# Fitting a helical minibinder to a PGAP1-like domain

How can a small protein cover a patch of oily side chains while satisfying the polar groups among them? That is the problem posed by this site on a GPI inositol-deacylase PGAP1-like alpha/beta domain-containing protein from Gammaproteobacteria. Burying hydrophobic surface generally helps association, but polar groups stripped of water need new partners.

Target sequence: MTRIQRKPKLVLVHGIFNTGSVMTWMRKQFESQGFECFTPTLKPFDGRYGVEYAAKSLKSQIEHEYGENQNIVIIGFSMGGIVARYYLQNLDGYARTSHLFTISSPHAGSYMAYLPYPSKAMKQLRPDSELLQSLDESADRLNGLKLYSYRTSIDCTIVPSTSSHWELAENKKFFVALHLSMVFSSQLTNEILARLNE

Starting binder, 72 residues: MAELERLLNAILDELDAGDTDDASDDDKTFRSAAKIEISMILAFARQNAGNPDLPADQKSKAQIFYDELLAQ

Folding the sequences together gives this model.
């Protein structure tokens, strides 16, 4: 007998200055379709200890929630997409993950990250940072995953908004009012659902 | 830049006015996160020349941010 119909378990990763609660609207949409979801909160939420620290916390929380062997899908919002890349590429997360969806994630950085806030993650999200270069250099670790990058045409947080364009991923552009509005978008959620049902 | 600040402040005022006890949990979450997002944009837009993180041979980072935003 073949077990054919296991829905993957989802991990929805918030951005800087957010908590897992910001992902809850999107989580409810996926749960209504029968998906099991986890929305970890990565502290400190201002990113003061950097992307690596947040990714180690993400790894620990995923293992606590789903164990070490459960196949997962990761949906990362803004900085959460970069944290997910670190988990996948540097902390062996690729071995148990089938999909990465990034939502307005600064793969090429953001000029907003020059805000003089004393946060290591803020500095790491600047264009051409050592962290972002390192992630690009090790991106071959993602070869077995399906990769998606979604952005909005106008983004006041990821500047330029095309910094979310990711050459390794299937990219799609949406039209929403605020950067935050992406994780409250039915159109975006339905796109993700369509990809999960392929 | 001054026009962007006026718009963002008007949006913040609207978010504060709509932050009522009878709002849904999802609406409260959206409004709280939106205020943080807009406050960060305002803080950046108000950044002066003399930012110690600015490269000496480039536009101020605030001007670069503004130019890139308008190019969208």
């Amino acid at each position: 007998m073949t077990r054919i119909q296991r829905k993957p378990k989802l991990v929805l990763v918030h951005g800087i200055f957010n908590t897992g609660s910001v992902m809850t609207w999107m989580r409810k949409q996926f749960e209504s379709q029968g998906f099991e979801c986890f929305t970890p909160t990565l502290k400190p939420f201002d990113g003061r200890y950097g992307v690596e620290y947040a990714a180690k916390s993400l790894k620990s929380q995923i293992e606590h929630e789903y164990g070490e062997n459960q196949n997962i899908v990761i949906i990362g919002f803004s900085m959460g997409g970069i944290v997910a890349r670190y988990y996948l590429q540097n902390l062996d997360g690729y071995a148990r993950t089938s999909h990465l969806f990034t939502i307005s994630s600064p793969h090429a950085g953001s000029y907003m990250a020059y805000l003089p806030y004393p946060s290591k993650a803020m500095k790491q999200l600047r264009p051409d940072s050592e962290l972002l270069q390192s992630l690009d250099e090790s991106a071959d670790r993602l070869n077995g995953l399906k990769l998606y990058s979604y952005r909005t045409s106008i983004d006041c947080t990821i500047v330029p908004s095309t910094s979310s364009h990711w050459e390794l991923a299937e990219n799609k552009k949406f039209f929403v009012a605020l950067h935050l509005s992406m994780v409250f978008s039915s159109q975006l959620t339905n796109e993700i659902l369509a990809r999960l049902n392929e | 830049m001054a026009e962007l600040e006026r718009l963002l402040n008007a949006i913040l005022d609207e978010l504060d006015a709509g932050d009522t006890d009878d709002a849904s949990d999802d609406d409260k979450t959206f409004r709280s996160a939106a205020k943080i997002e807009i406050s960060m944009i305002l803080a950046f837009a108000r950044q002066n020349a003399g930012n110690p993180d600015l490269p000496a041979d480039q536009k101020s980072k605030a001007q670069i941010f503004y130019d890139e935003l308008l190019a969208q």

Nothing was tested at the bench, and all structures and effects on binding are a model's predictions. Each variant was made by changing binder residues in the running best, initially the starting design, and was compared with it.

## A to L at position 33 and D to Y at position 53

This pair gave a large predicted loss. On helix 2, A33 had rested against target L180, while D53 on helix 3 had no lasting contact. The variant could not be placed reliably. Leucine may have crowded the interface, but neither change was tried alone.

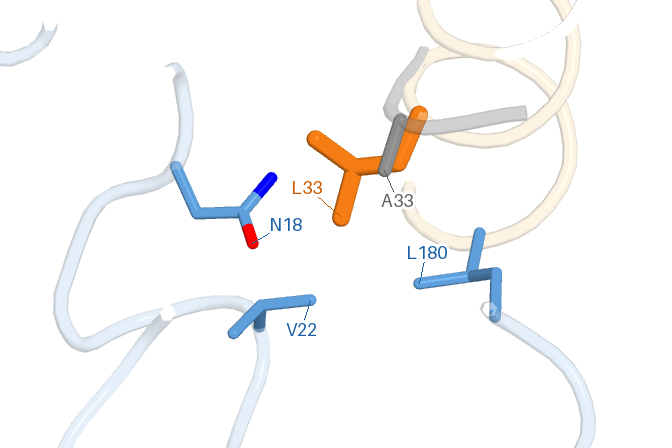
A to L at position 33, with the old side chain gray, the new one orange, and target N18, V22 and L180 blue. The close-ups each come from a single predicted structure, whose polar contacts are dashed; the text counts only contacts that most of the models share.

## L to Y at position 69

Computed binding went down with tyrosine at 69. The leucine on helix 3 had touched target C156, and its replacement left the binding arrangement uncertain. A larger ring with a polar tip perhaps suited that spot less well.

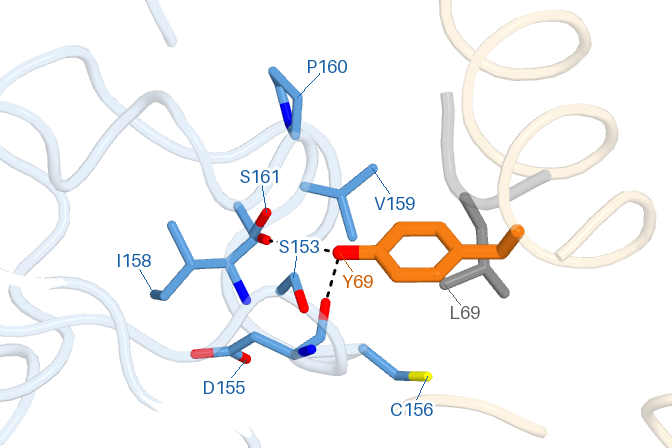
L to Y at position 69, near target D155, C156, V159 and S161.

## E to I at position 37

Isoleucine at 37 was predicted to be strongly deleterious. E37 on helix 2 had hydrogen-bonded to the backbone of target H179 and L180. Isoleucine's side chain cannot form such bonds, which may explain why no convincing complex emerged.

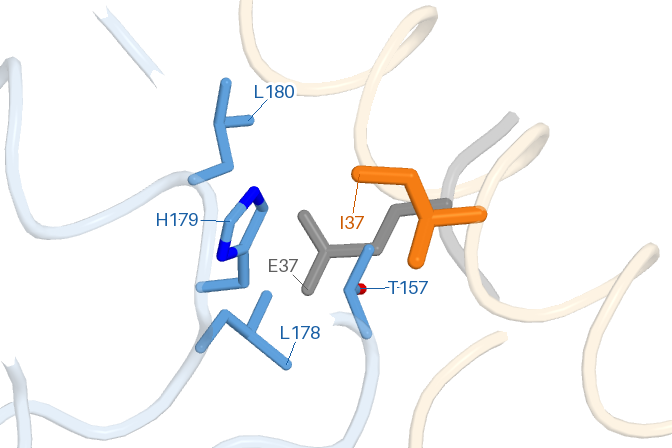
E to I at position 37, overlaid on the earlier pose beside target T157, L178, H179 and L180.

## S to A at position 60

Alanine at 60 brought a large predicted gain, and this variant became the running best. Neither side chain steadily touched the target. Elsewhere, F30 gained contact with target S181, while E37 settled against target L180 and exchanged its bond to the H179 backbone for one to target T157. Binder T29 and I36 lost their contacts with target V22 and F17.

Alanine favors helices more than serine does, so it may have acted indirectly by steadying helix 3.

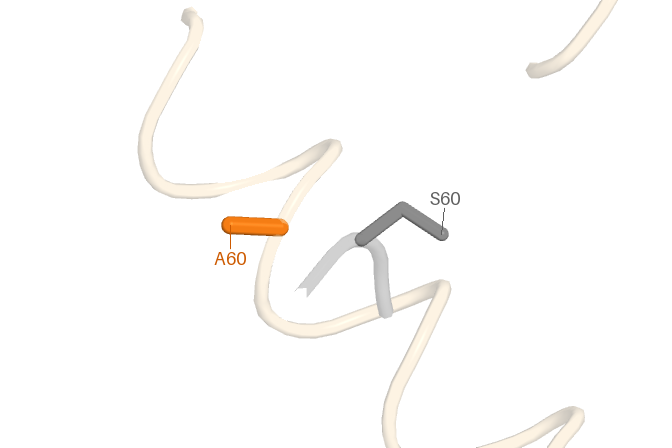
S to A at position 60, with no target residue close enough to draw.

## A to M at position 62 and E to K at position 68

Together, these changes were computed to be highly unfavorable. A62 had lain against target Y114, whereas methionine found no steady partner. Position 68 reversed its charge and moved from target V159 to Y111 and P160. Binder E37 and F44 also lost some packing, which may have contributed, but the pair alone could not show which change was responsible.

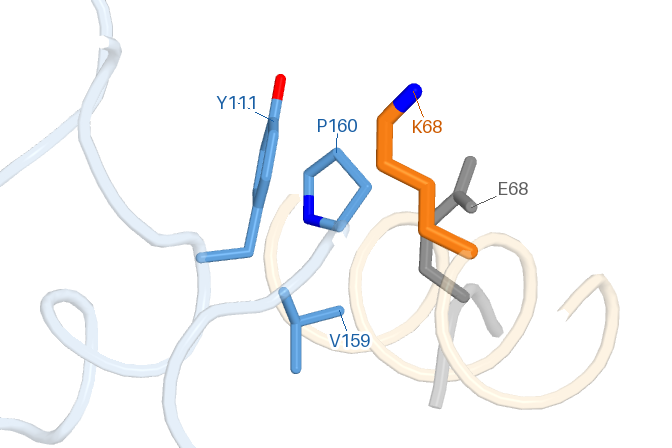
E to K at position 68, with target Y111, V159 and P160.

## D to L at position 19 and S to G at position 39

This combination was predicted to be neutral and was not kept. Neither position 19, in a loop, nor position 39, on helix 2, engaged the target consistently before or after, which fits the lack of effect.

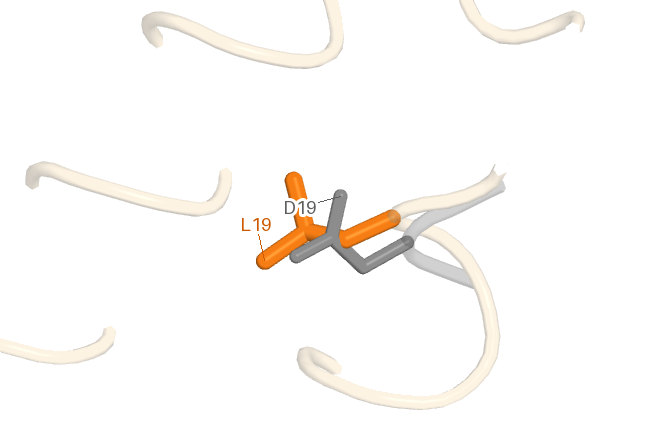
D to L at position 19, with no target residue within drawing range.

## A to M at position 62

On its own, methionine at 62 sent computed binding sharply down. Alanine had fitted against target Y114, but the variant had no dependable placement. In this sequence background, the longer side chain may have lacked room.

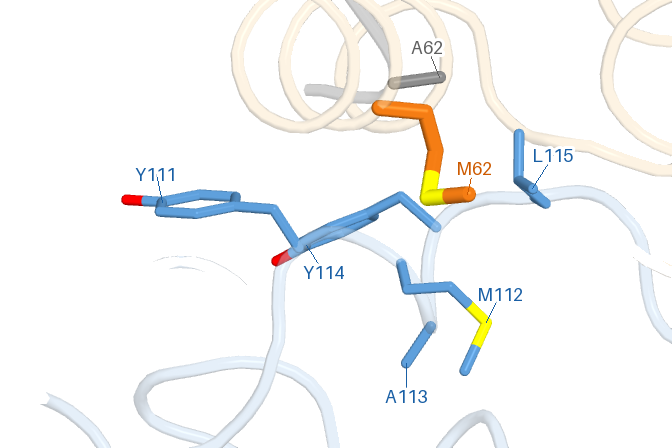
A to M at position 62, overlaid on the earlier pose near target Y111, M112, Y114 and L115.

## A to S at position 60 and E to K at position 68

A large predicted loss followed these two changes. K68 touched target Y111, where glutamate had touched V159. The contact shifts that had accompanied A60 were reversed, including the bond from E37 to target T157. This suggests that restoring serine contributed, although lysine's share was not isolated.

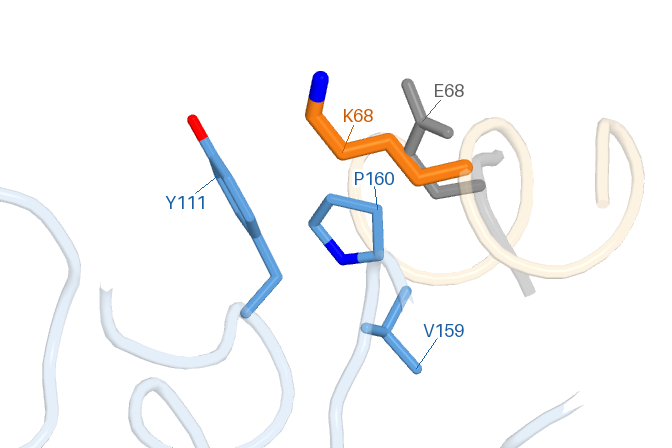
E to K at position 68, beside target Y111, V159 and P160.

## A to S at position 33

Serine at 33 was computed to be very unfavorable. Alanine's methyl group had met target L180, and with serine the model could not settle on a complex. A hydroxyl is probably costly to bury against leucine. Together with the earlier leucine variant, this suggests a position that needs to be both small and nonpolar.

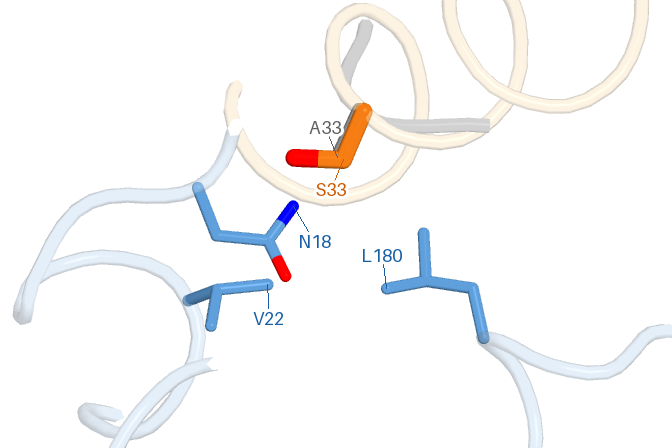
A to S at position 33, with target N18, V22 and L180.

## D to L at position 19

Computed binding was essentially unchanged by leucine alone at 19, and the running best stayed as it was. The loop residue again had no steady partner. The contact between A33 and target L180 dropped out without evident cost, so alanine's value there may lie more in fitting the space than in that contact.

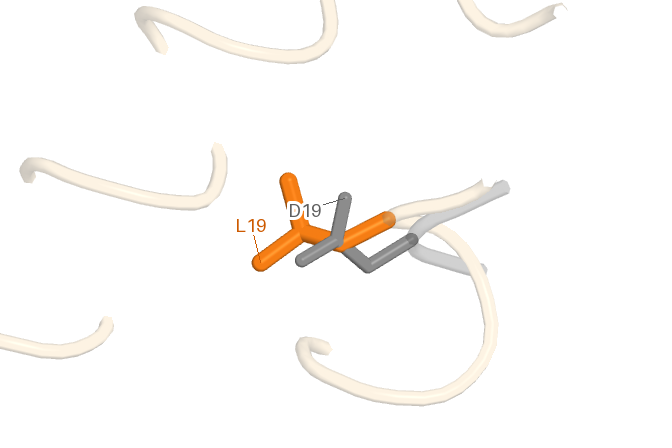
D to L at position 19, with no target residue near enough to show.

## L to M at position 15 and E to Q at position 37

The two changes were predicted to be severely deleterious. L15 on helix 1 had only grazed target L178, whereas E37 had bonded to target T157 and nestled against H179 and L180. No reliable complex was obtained. Glutamine keeps glutamate's size but loses the charge and replaces an acceptor with a donor. That is a plausible cause, though M15 may also have mattered.

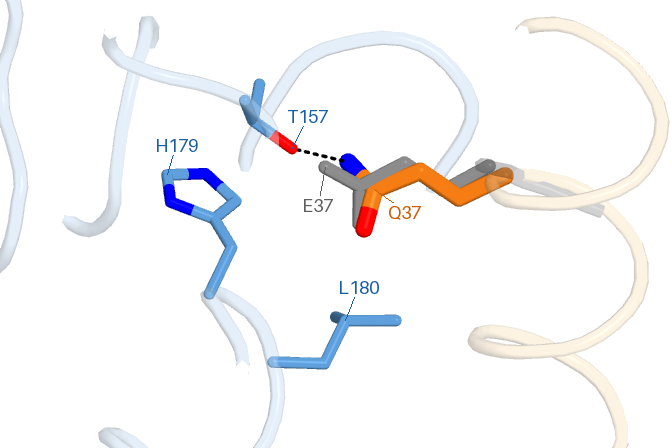
E to Q at position 37, with target T157, H179 and L180.

## P to I at position 55 and A to M at position 62

This pair produced a large predicted gain, and both changes joined A60 in the running best. The binder shifted on the target, and M62 lay against target C156 and L178, where alanine had met Y114. Position 55 had no steady contact before or after. Binder T29 gained target S21 and V22, and I36 regained target F17, while binder I41 and F44 gave up some packing.

Proline restricts the backbone, so replacing it may have let helix 3 adopt a position that offered methionine a hydrophobic home. M62 had been strongly unfavorable in both predictions with P55 present, but I55 was never tried alone, so the credit belongs to the pair.

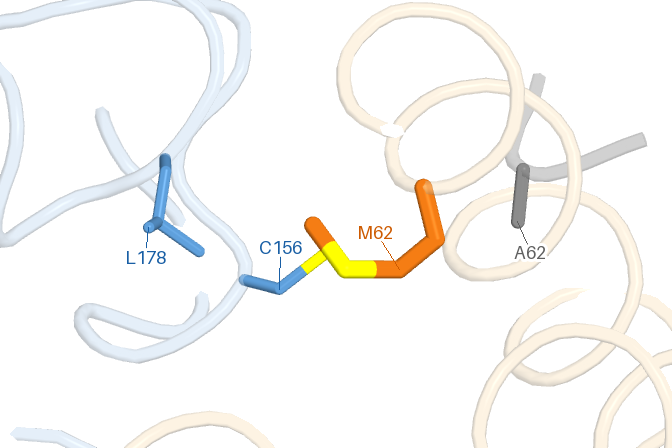
A to M at position 62, with the old binder overlaid on the new pose beside target C156 and L178.

## E to D at position 5 and Q to F at position 58

These changes left computed binding about level and were not carried forward. Position 5 had no regular target partner in either form. Q58 had touched target C156 and hydrogen-bonded to its backbone, while phenylalanine lay against target C156 and V159. Extra nonpolar contact may have offset the lost bond.

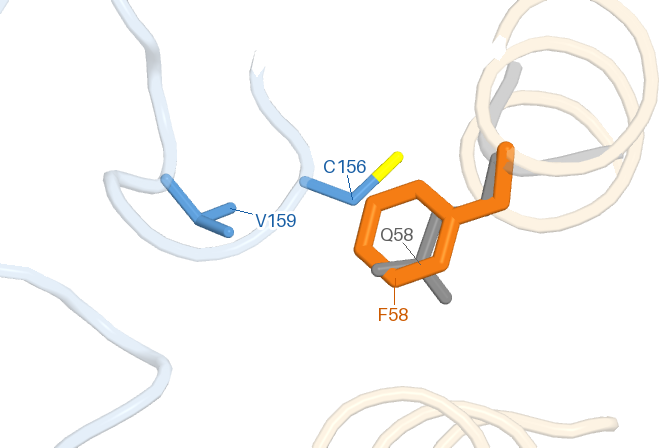
Q to F at position 58, with target C156 and V159.

## E to R at position 37 and M to V at position 40

Computed binding fell steeply with this pair. E37 had bonded to target T157 and the backbone of H179 and L180, and M40 had covered target F17, M112 and L115. The variant's placement was unresolved. Arginine cannot replace glutamate as an acceptor, and valine has less reach than methionine, so either could have done harm.

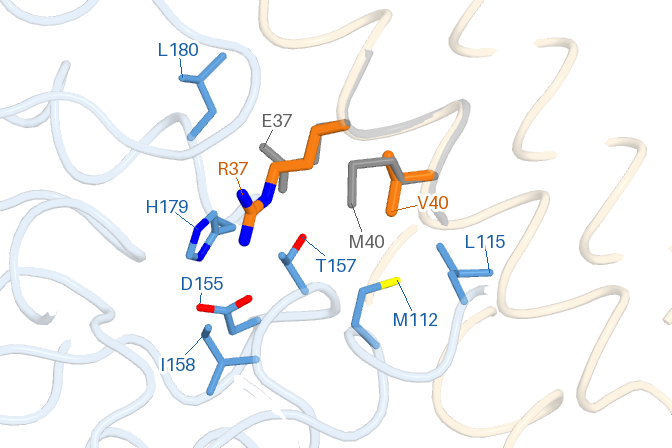
E to R at position 37 and M to V at position 40, overlaid on the earlier pose near target M112, L115, T157, H179 and L180.

## D to Y at position 26

Tyrosine at 26 was predicted to be neutral and was not retained. Aspartate had touched target W25 and formed a salt bridge with target K28. Tyrosine instead leaned on target T24, W25 and K28, apparently trading charge pairing for packing of similar worth.

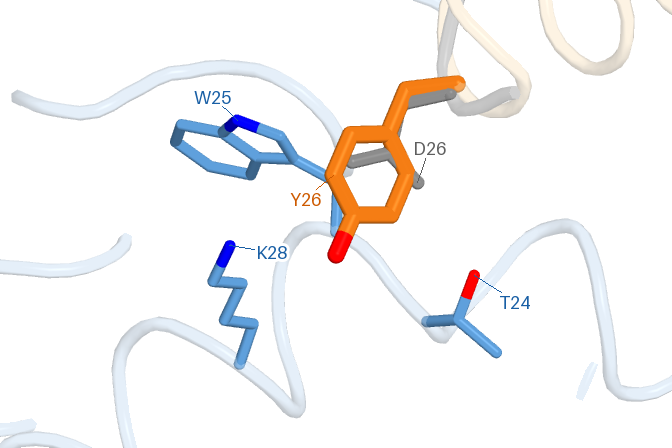
D to Y at position 26, with target T24, W25 and K28.

## What this target wants from a binder

The best design overall combined P to I at position 55, S to A at position 60 and A to M at position 62. It showed a large predicted gain over the start, with a confidently modelled interface.

Final sequence: MAELERLLNAILDELDAGDTDDASDDDKTFRSAAKIEISMILAFARQNAGNPDLIADQKAKMQIFYDELLAQ

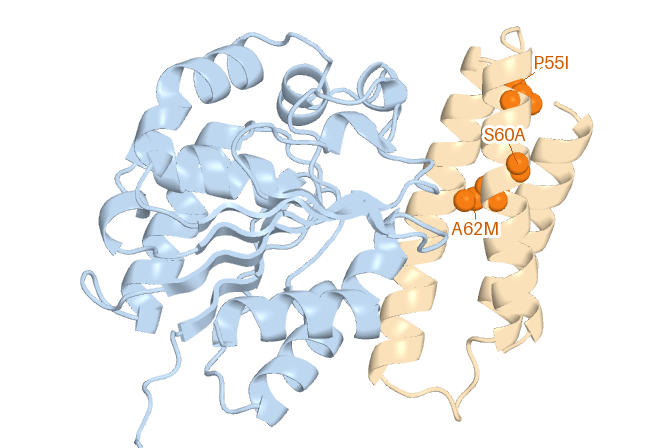
The final complex, with the target pale blue, the binder pale orange and side chains that differ from the start as orange spheres.

The predictions favor a largely hydrophobic helix 2 face surrounding a glutamate at 37, which can bond to target T157 and the backbone of H179 and L180. Beside it, they favor a small, nonpolar residue at 33. Larger hydrophobes supplied the surrounding packing, though their individual worth was not isolated: F30 against target L180 and F184, M40 against target F17 and M112, and F44 against target Y111 and V159.

On helix 3, the predictions favor alanine at 60 and, together with isoleucine at 55, a methionine at 62 that reaches target C156 and L178. Binder positions 26 and 58 appeared to accept either polar or aromatic side chains. The predictions argue against replacing E37, adding bulk or polarity at 33, or introducing M62 while P55 remains. They also disfavored Y69 in the starting design and both pairs containing K68.